# Nanobody mutants against a bacterial AtuA-like ferredoxin-fold domain-containing protein

The nanobody covered a surface of this AtuA-like ferredoxin-fold domain-containing protein formed by a helix and neighbouring strands and loops, where charged side chains lay among glycines and a proline. All structures and binding effects here are computed estimates, and only experiments could confirm them.

Target sequence: MSDRVNVRLVDVAHARSGDKGDTANVGVIALRPEWYDLLARELTVERVAGHFRGMIDGPVERFELPNLNALNFLLHGALDGGGTLSLKTDAQGKVYSTALLRMVLHVPADEAERLGLPAAGAA

Starting nanobody: QLQLVESGGGLVQAGGSLRLSCTASGSTDDMGWFRQGPGKEREFVAYINGRNGHTYYADSVKGRFTISRDNAKNTLYLQMNSLKSEDTAVYYCAAIIYFGDDVTPVWGKGTRVTVSS

This is the structural model for those sequences.
Amino acid sequence: MSDRVNVRLVDVAHARSGDKGDTANVGVIALRPEWYDLLARELTVERVAGHFRGMIDGPVERFELPNLNALNFLLHGALDGGGTLSLKTDAQGKVYSTALLRMVLHVPADEAERLGLPAAGAA
Amino acid sequence: QLQLVESGGGLVQAGGSLRLSCTASGSTDDMGWFRQGPGKEREFVAYINGRNGHTYYADSVKGRFTISRDNAKNTLYLQMNSLKSEDTAVYYCAAIIYFGDDVTPVWGKGTRVTVSS
């Protein structure tokens, strides 16, 4: 018996990213205001750092923008030097937001039901 | 169980320097310094990658602070120069432990740095 369900981040948030040098910037916006607190709880710097293991070399910083129902992440130390040559800025930026949205959250089933989360299956 | 013990905090005048130390009781991967000022959230200060030795700094401390590591002593350092009143905070040593895909931080208890004007 599992009291947790899987929730795909892509189903509860929108993300956009860009880069400056060897740092990627990823903004994450809750698709509904009532889901923001869940994102802020679940998208810790530790979890995001683990998710990007092998893609980044340095730390993850997080900034909260609750008035926008958003979190902003700085991913330091992109392995290829981030947006090197600058000719690939938009394509390079989309890699990090697309990669972040592949995260799966493991949420208590009663919380998922209360918030109306689109569950992807039992955890 | 990994333990981190910070030392070197104290009272210093603006423009002064201070060196923080953090001794780890065992092996670590990445390490870093974080700080929490009065009424503020804990924020990143400096970080060193355990595999390649690359260092990263918050913009607010670049050029003033230097992170370094002595692997033989399991000790992390933070040399803080040109201190400003906004550097007043409790400074925490952190070690990052990887369990497969999981990232687990271990924190020290902190050392207080007070910069007087």

Residues are numbered sequentially along each chain, not by an antibody scheme. Initially, binder F44, Y47 and Y56 lay around target P59, while binder N49, N52, H54 and Y56 hydrogen-bonded to target D57. Binder Y98, V103 and P105 rested against target R53, G50 and E46, respectively. Each mutant was made from, and compared with, the best design so far.

## V103A

V103A was predicted to be helpful and was carried forward. Valine had rested on target G50; alanine lay against target A49 and formed a backbone-to-backbone hydrogen bond with E46. The smaller side chain may have let the loop approach the helix, although binder N49, H54 and Y56 each lost a hydrogen bond to target D57.

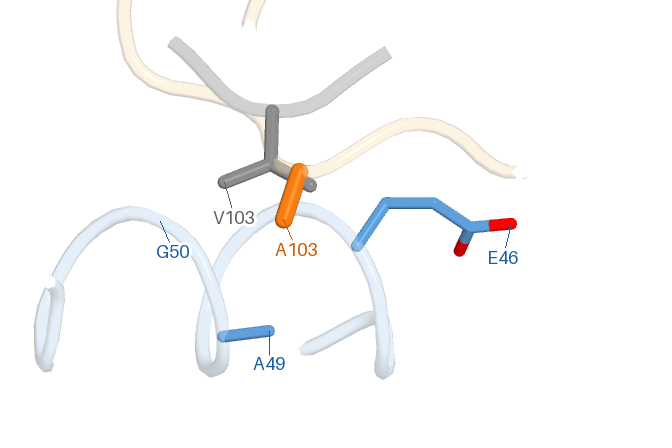
V103A beside target E46, A49 and G50, with the old side chain gray, the new one orange and target residues blue. Dashes in these pictures mark polar contacts in a single prediction; the description keeps to bonds found in a majority of the models.

## Y98I

The Y98I mutation was predicted to be very harmful and was dropped. Tyrosine had lain against target R53, whereas the mutant could not be placed reliably. Branched isoleucine may be a poor substitute for a flat ring beside arginine.

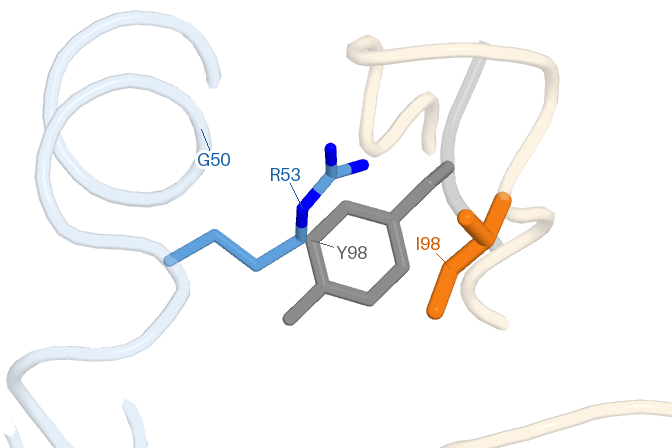
Y98I with target G50 and R53.

## Y47R and P105Y

Together, Y47R and P105Y were predicted to be strongly harmful, and neither was kept. Binder Y47 had covered target G58 and P59, and P105 had met target E46. No dependable binding arrangement emerged. Removing a ring from the proline is a plausible cause, but the pair did not separate the two effects.

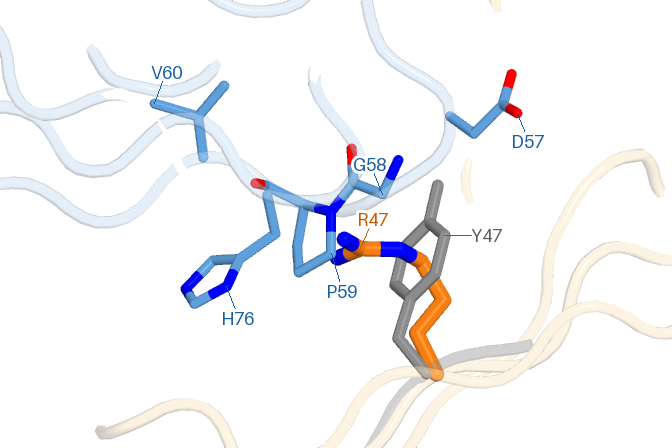
Y47R, laid onto the earlier design's pose, with target D57, G58, P59, V60 and H76.

## Y47L

Y47L alone was predicted to be very harmful, so tyrosine stayed. With leucine replacing the ring over target G58 and P59, the nanobody's placement became uncertain. Hydrophobicity by itself apparently did not satisfy this patch.

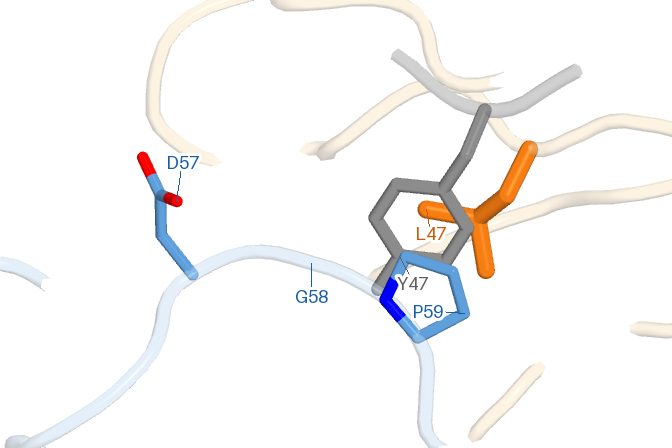
Y47L beside target D57, G58 and P59.

## Y56N

Predicted to be severely harmful, Y56N was discarded. Tyrosine had spanned target D57, G58, P59, H76 and G77, and the mutant gave no trustworthy complex. Asparagine can form hydrogen bonds but probably could not cover so broad a surface.

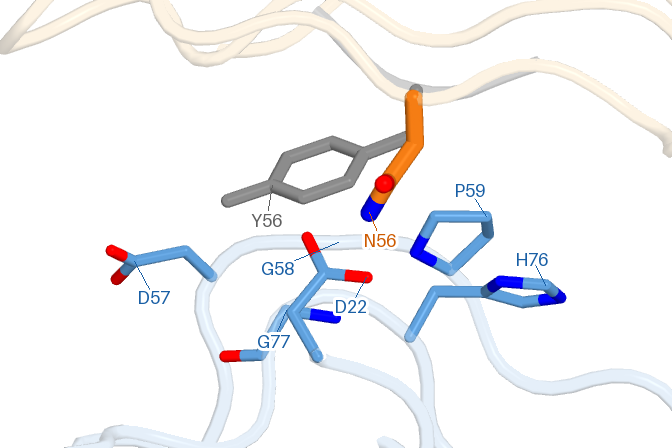
Y56N, overlaid on the earlier pose, with target D22, D57, G58, P59, H76 and G77.

## Y98E

Y98E was predicted to be highly harmful and was not retained. Glutamate might have paired with target R53, where tyrosine had rested, but it made no lasting target contact. Binder E41 also came near target E64, a potentially repulsive pairing.

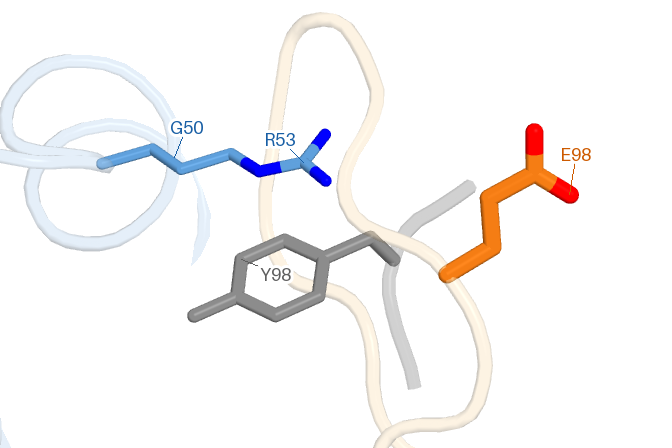
Y98E near target G50 and R53.

## N52D and D101S

Combining N52D with D101S was predicted to be very harmful, and both were dropped. Binder N52 had hydrogen-bonded to target D57, while D101 had only grazed target R47, G50 and H51. The mutant had no reliable placement. Repulsion between the new aspartate and target D57 could have contributed, though neither mutation was tested alone.

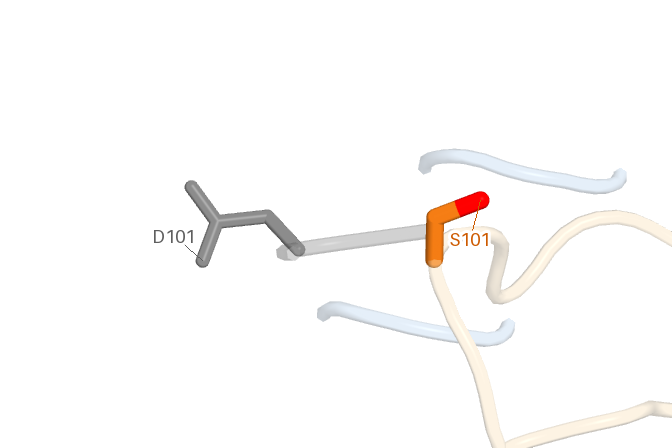
D101S on the earlier design's pose, with no target residue close enough to draw.

## N52T and P105Y

N52T with P105Y was predicted to be helpful, and both joined V103A in the best design so far. Threonine preserved the hydrogen bond to target D57, and tyrosine extended proline's contact with target E46 to V45. Binder N49 and H54 regained hydrogen bonds to D57, while A103 lost its bond to target E46 and its contact with A49. Either mutation could have supplied the gain, but the result suggested that Y47R had been the main liability in the earlier pairing with P105Y.

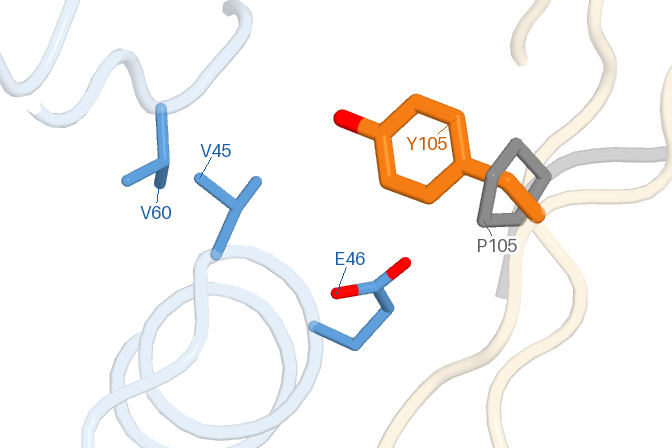
P105Y with target V45, E46 and V60.

## Y98Q

The prediction for Y98Q was harmful, so it was set aside. Like tyrosine, glutamine lay against target G50 and R53. Binder D29 even gained a salt bridge to R53, and T52 settled against target D57. These contacts did not explain the decline.

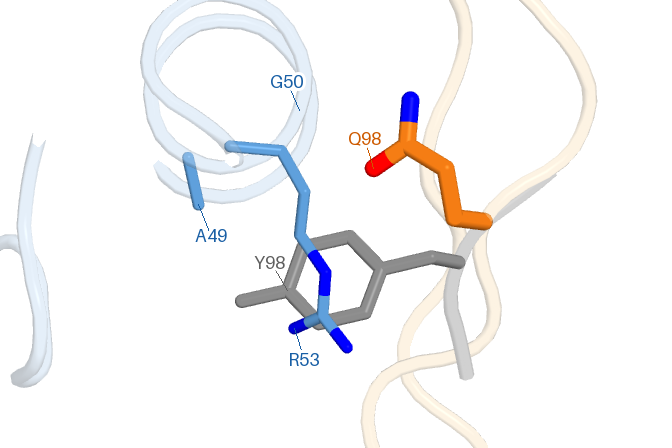
Y98Q beside target A49, G50 and R53.

## H54K, Y98H and A103V

The combination of H54K, Y98H and A103V was predicted to be strongly harmful and was rejected. Lysine traded histidine's contacts with target D57 for a salt bridge to target D22. Binder H98 retained contact with target R53 but not G50, while V103 met A49, G50 and R53 on the target.

Elsewhere, binder R51 gained a salt bridge to target D57 and G100 a backbone hydrogen bond to R53. However, binder N49, T52 and Y56 lost hydrogen bonds to D57, and E41 approached target E64. Disruption around D57 may have outweighed the gains, with no single mutation clearly responsible.

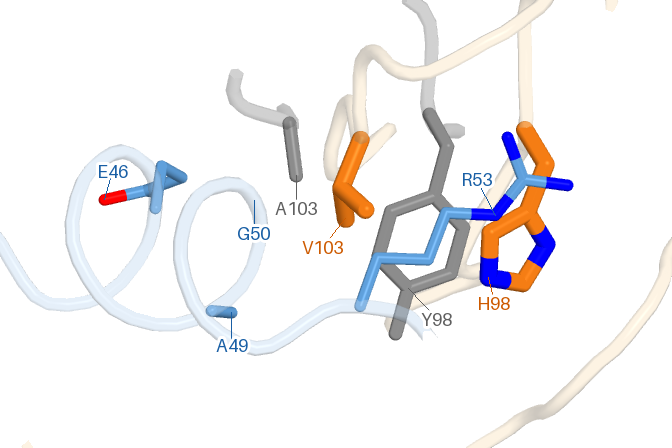
A103V and Y98H with target E46, A49, G50 and R53.

## Y98S

Y98S was predicted to be harmful, and tyrosine remained. Serine, probably too short to replace the ring against target G50 and R53, held no consistent target contact. Binder Y105 also lost contact with target V45, and E41 drew near target E64.

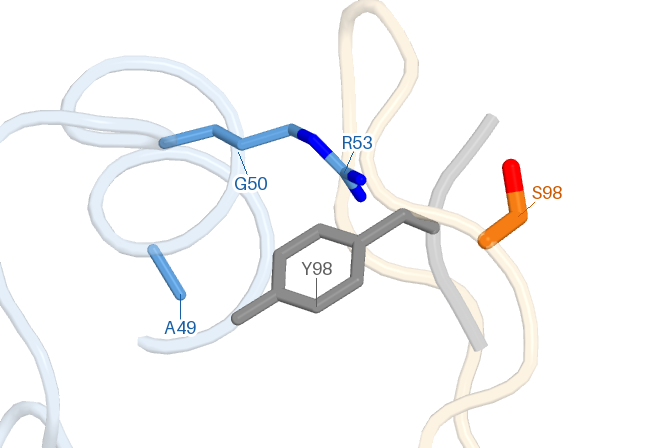
Y98S near target A49, G50 and R53.

## H54N, T104K and Y105M

Introduced together, H54N, T104K and Y105M were predicted to be helpful, and all were carried forward. Asparagine kept the hydrogen bond to target D57 without histidine's packing. Lysine, like threonine, merely brushed target E46, while methionine lay against E46 but lost tyrosine's contact with V45.

Binder T52, Y98 and A103 gained packing against target D57, A49 and E46, respectively, while binder D102 lost its packing against R47. The benefit may have come from a subtle reseating of the interface and could not be assigned to one mutation.

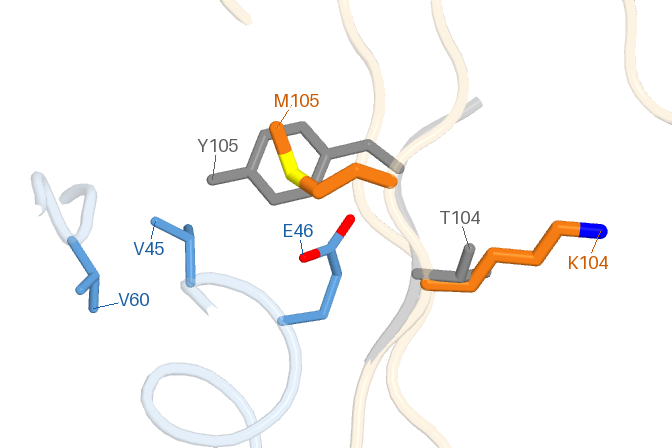
Y105M and T104K beside target V45, E46 and V60.

## Y47D and Y98I

Y47D plus Y98I was predicted to be severely harmful and went no further. The first tyrosine had covered target G58 and P59, and the second A49, G50 and R53. Without them no convincing complex was obtained, consistent with earlier substitutions at each position.

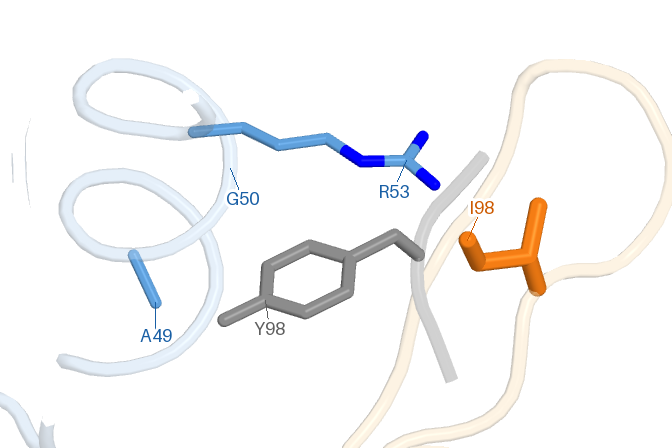
Y98I, superimposed on the earlier pose, with target A49, G50 and R53.

## Y56R and F99Q

The pair Y56R and F99Q was predicted to be very harmful and was discarded. Arginine formed salt bridges with target D22 and D57, but of tyrosine's broad packing only that against G77 survived. Binder position 99 had no stable target contact before or after.

Binder F44 gained contacts with target E61 and H76, and N54 with D57, whereas Y98 lost target A49 and D101 lost its backbone bond to target H51. Loss of the ring at 56 seemed the likelier cause, although F99Q could have altered its loop.

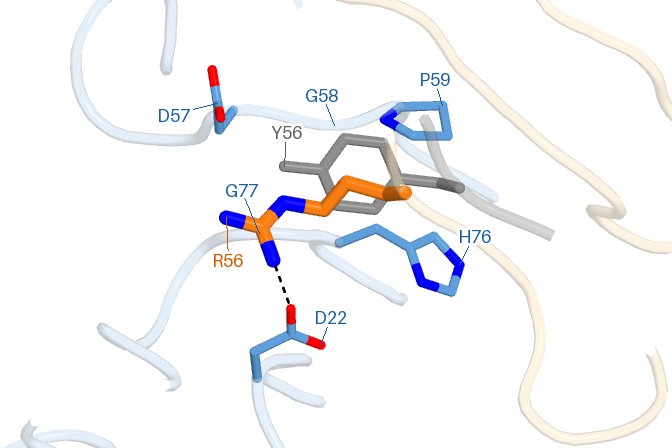
Y56R with target D22, D57, G58, P59, H76 and G77.

## Y56I

On its own, Y56I was predicted to be highly harmful and was not kept. Tyrosine had hydrogen-bonded to target D57 and covered D57 to P59, H76 and G77; the mutant's position was unresolved. As with asparagine, the missing ring offered a likely explanation.

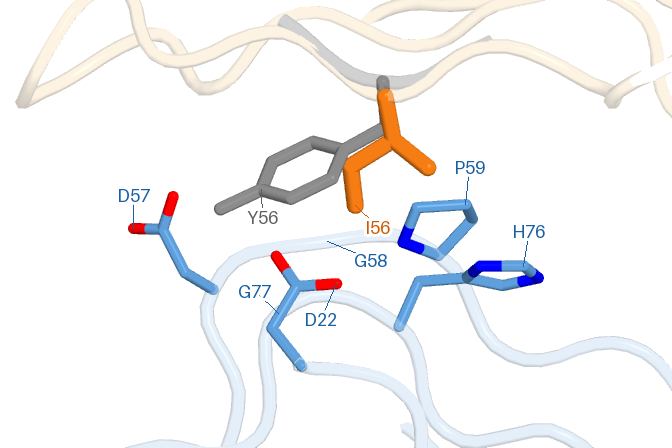
Y56I, laid onto the earlier pose, with target D22, D57, G58, P59, H76 and G77.

## D102N and K104T

D102N with K104T was predicted to be harmless, changing little, and the best design so far stood. Asparagine replaced aspartate's salt bridge to target R47 with simple packing, and binder position 104 still only skimmed target E46. Neither charge appeared essential, although opposing effects could have cancelled.

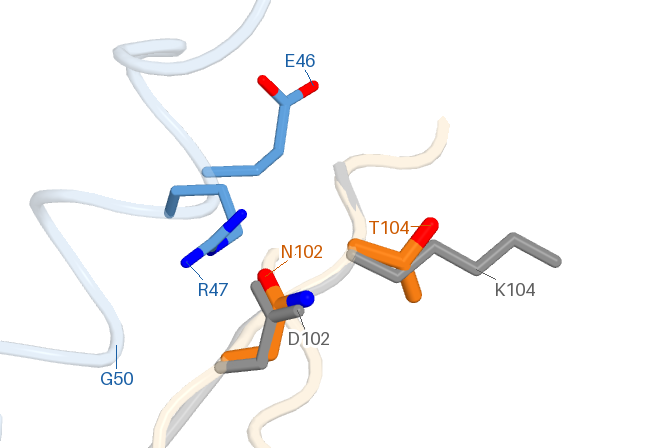
D102N and K104T near target E46, R47 and G50.

## The final design and what the target wants

The best design overall came from the H54N, T104K and Y105M mutant. Relative to the start it carried N52T, H54N, V103A, T104K and P105M, a set predicted to be very helpful. Its interface was modelled with moderate confidence.

Final nanobody: QLQLVESGGGLVQAGGSLRLSCTASGSTDDMGWFRQGPGKEREFVAYINGRTGNTYYADSVKGRFTISRDNAKNTLYLQMNSLKSEDTAVYYCAAIIYFGDDAKMVWGKGTRVTVSS

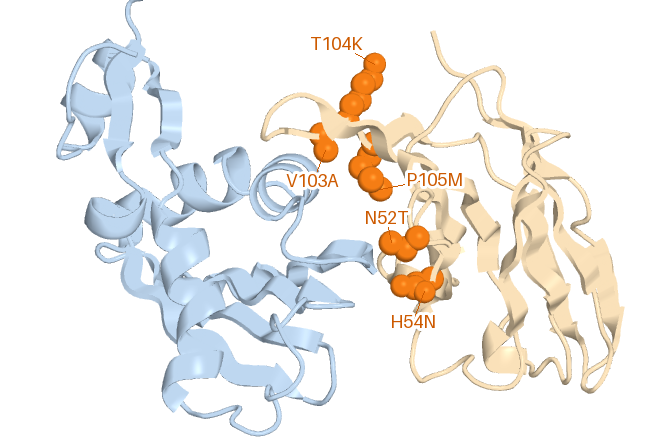
The whole final complex, with the target pale blue, the binder pale orange and side chains that differ from the start as orange spheres.

The predictions favored tyrosines at binder positions 47, 56 and 98. The first two covered target G58 and P59, with binder F44 alongside, while Y98 covered target A49, G50 and R53. Flat rings probably suit the exposed glycine backbone and the faces of proline and arginine. Around target D57, the favored arrangement was a group of neutral hydrogen-bond donors: binder N49, T52, N54 and Y56.

Along the target helix, the predictions favored a small alanine at binder position 103 and accommodated tyrosine or methionine at 105, against target E46. Binder D101 bonded through its backbone to target H51, while the charges at 102 and 104 appeared dispensable when removed together.

The predictions argued against replacing the three tyrosines with the aliphatic, polar or charged residues tried. More tentatively, they disfavored placing an acid beside target D57 or giving up its hydrogen bonds and the nearby aromatic packing for new salt bridges.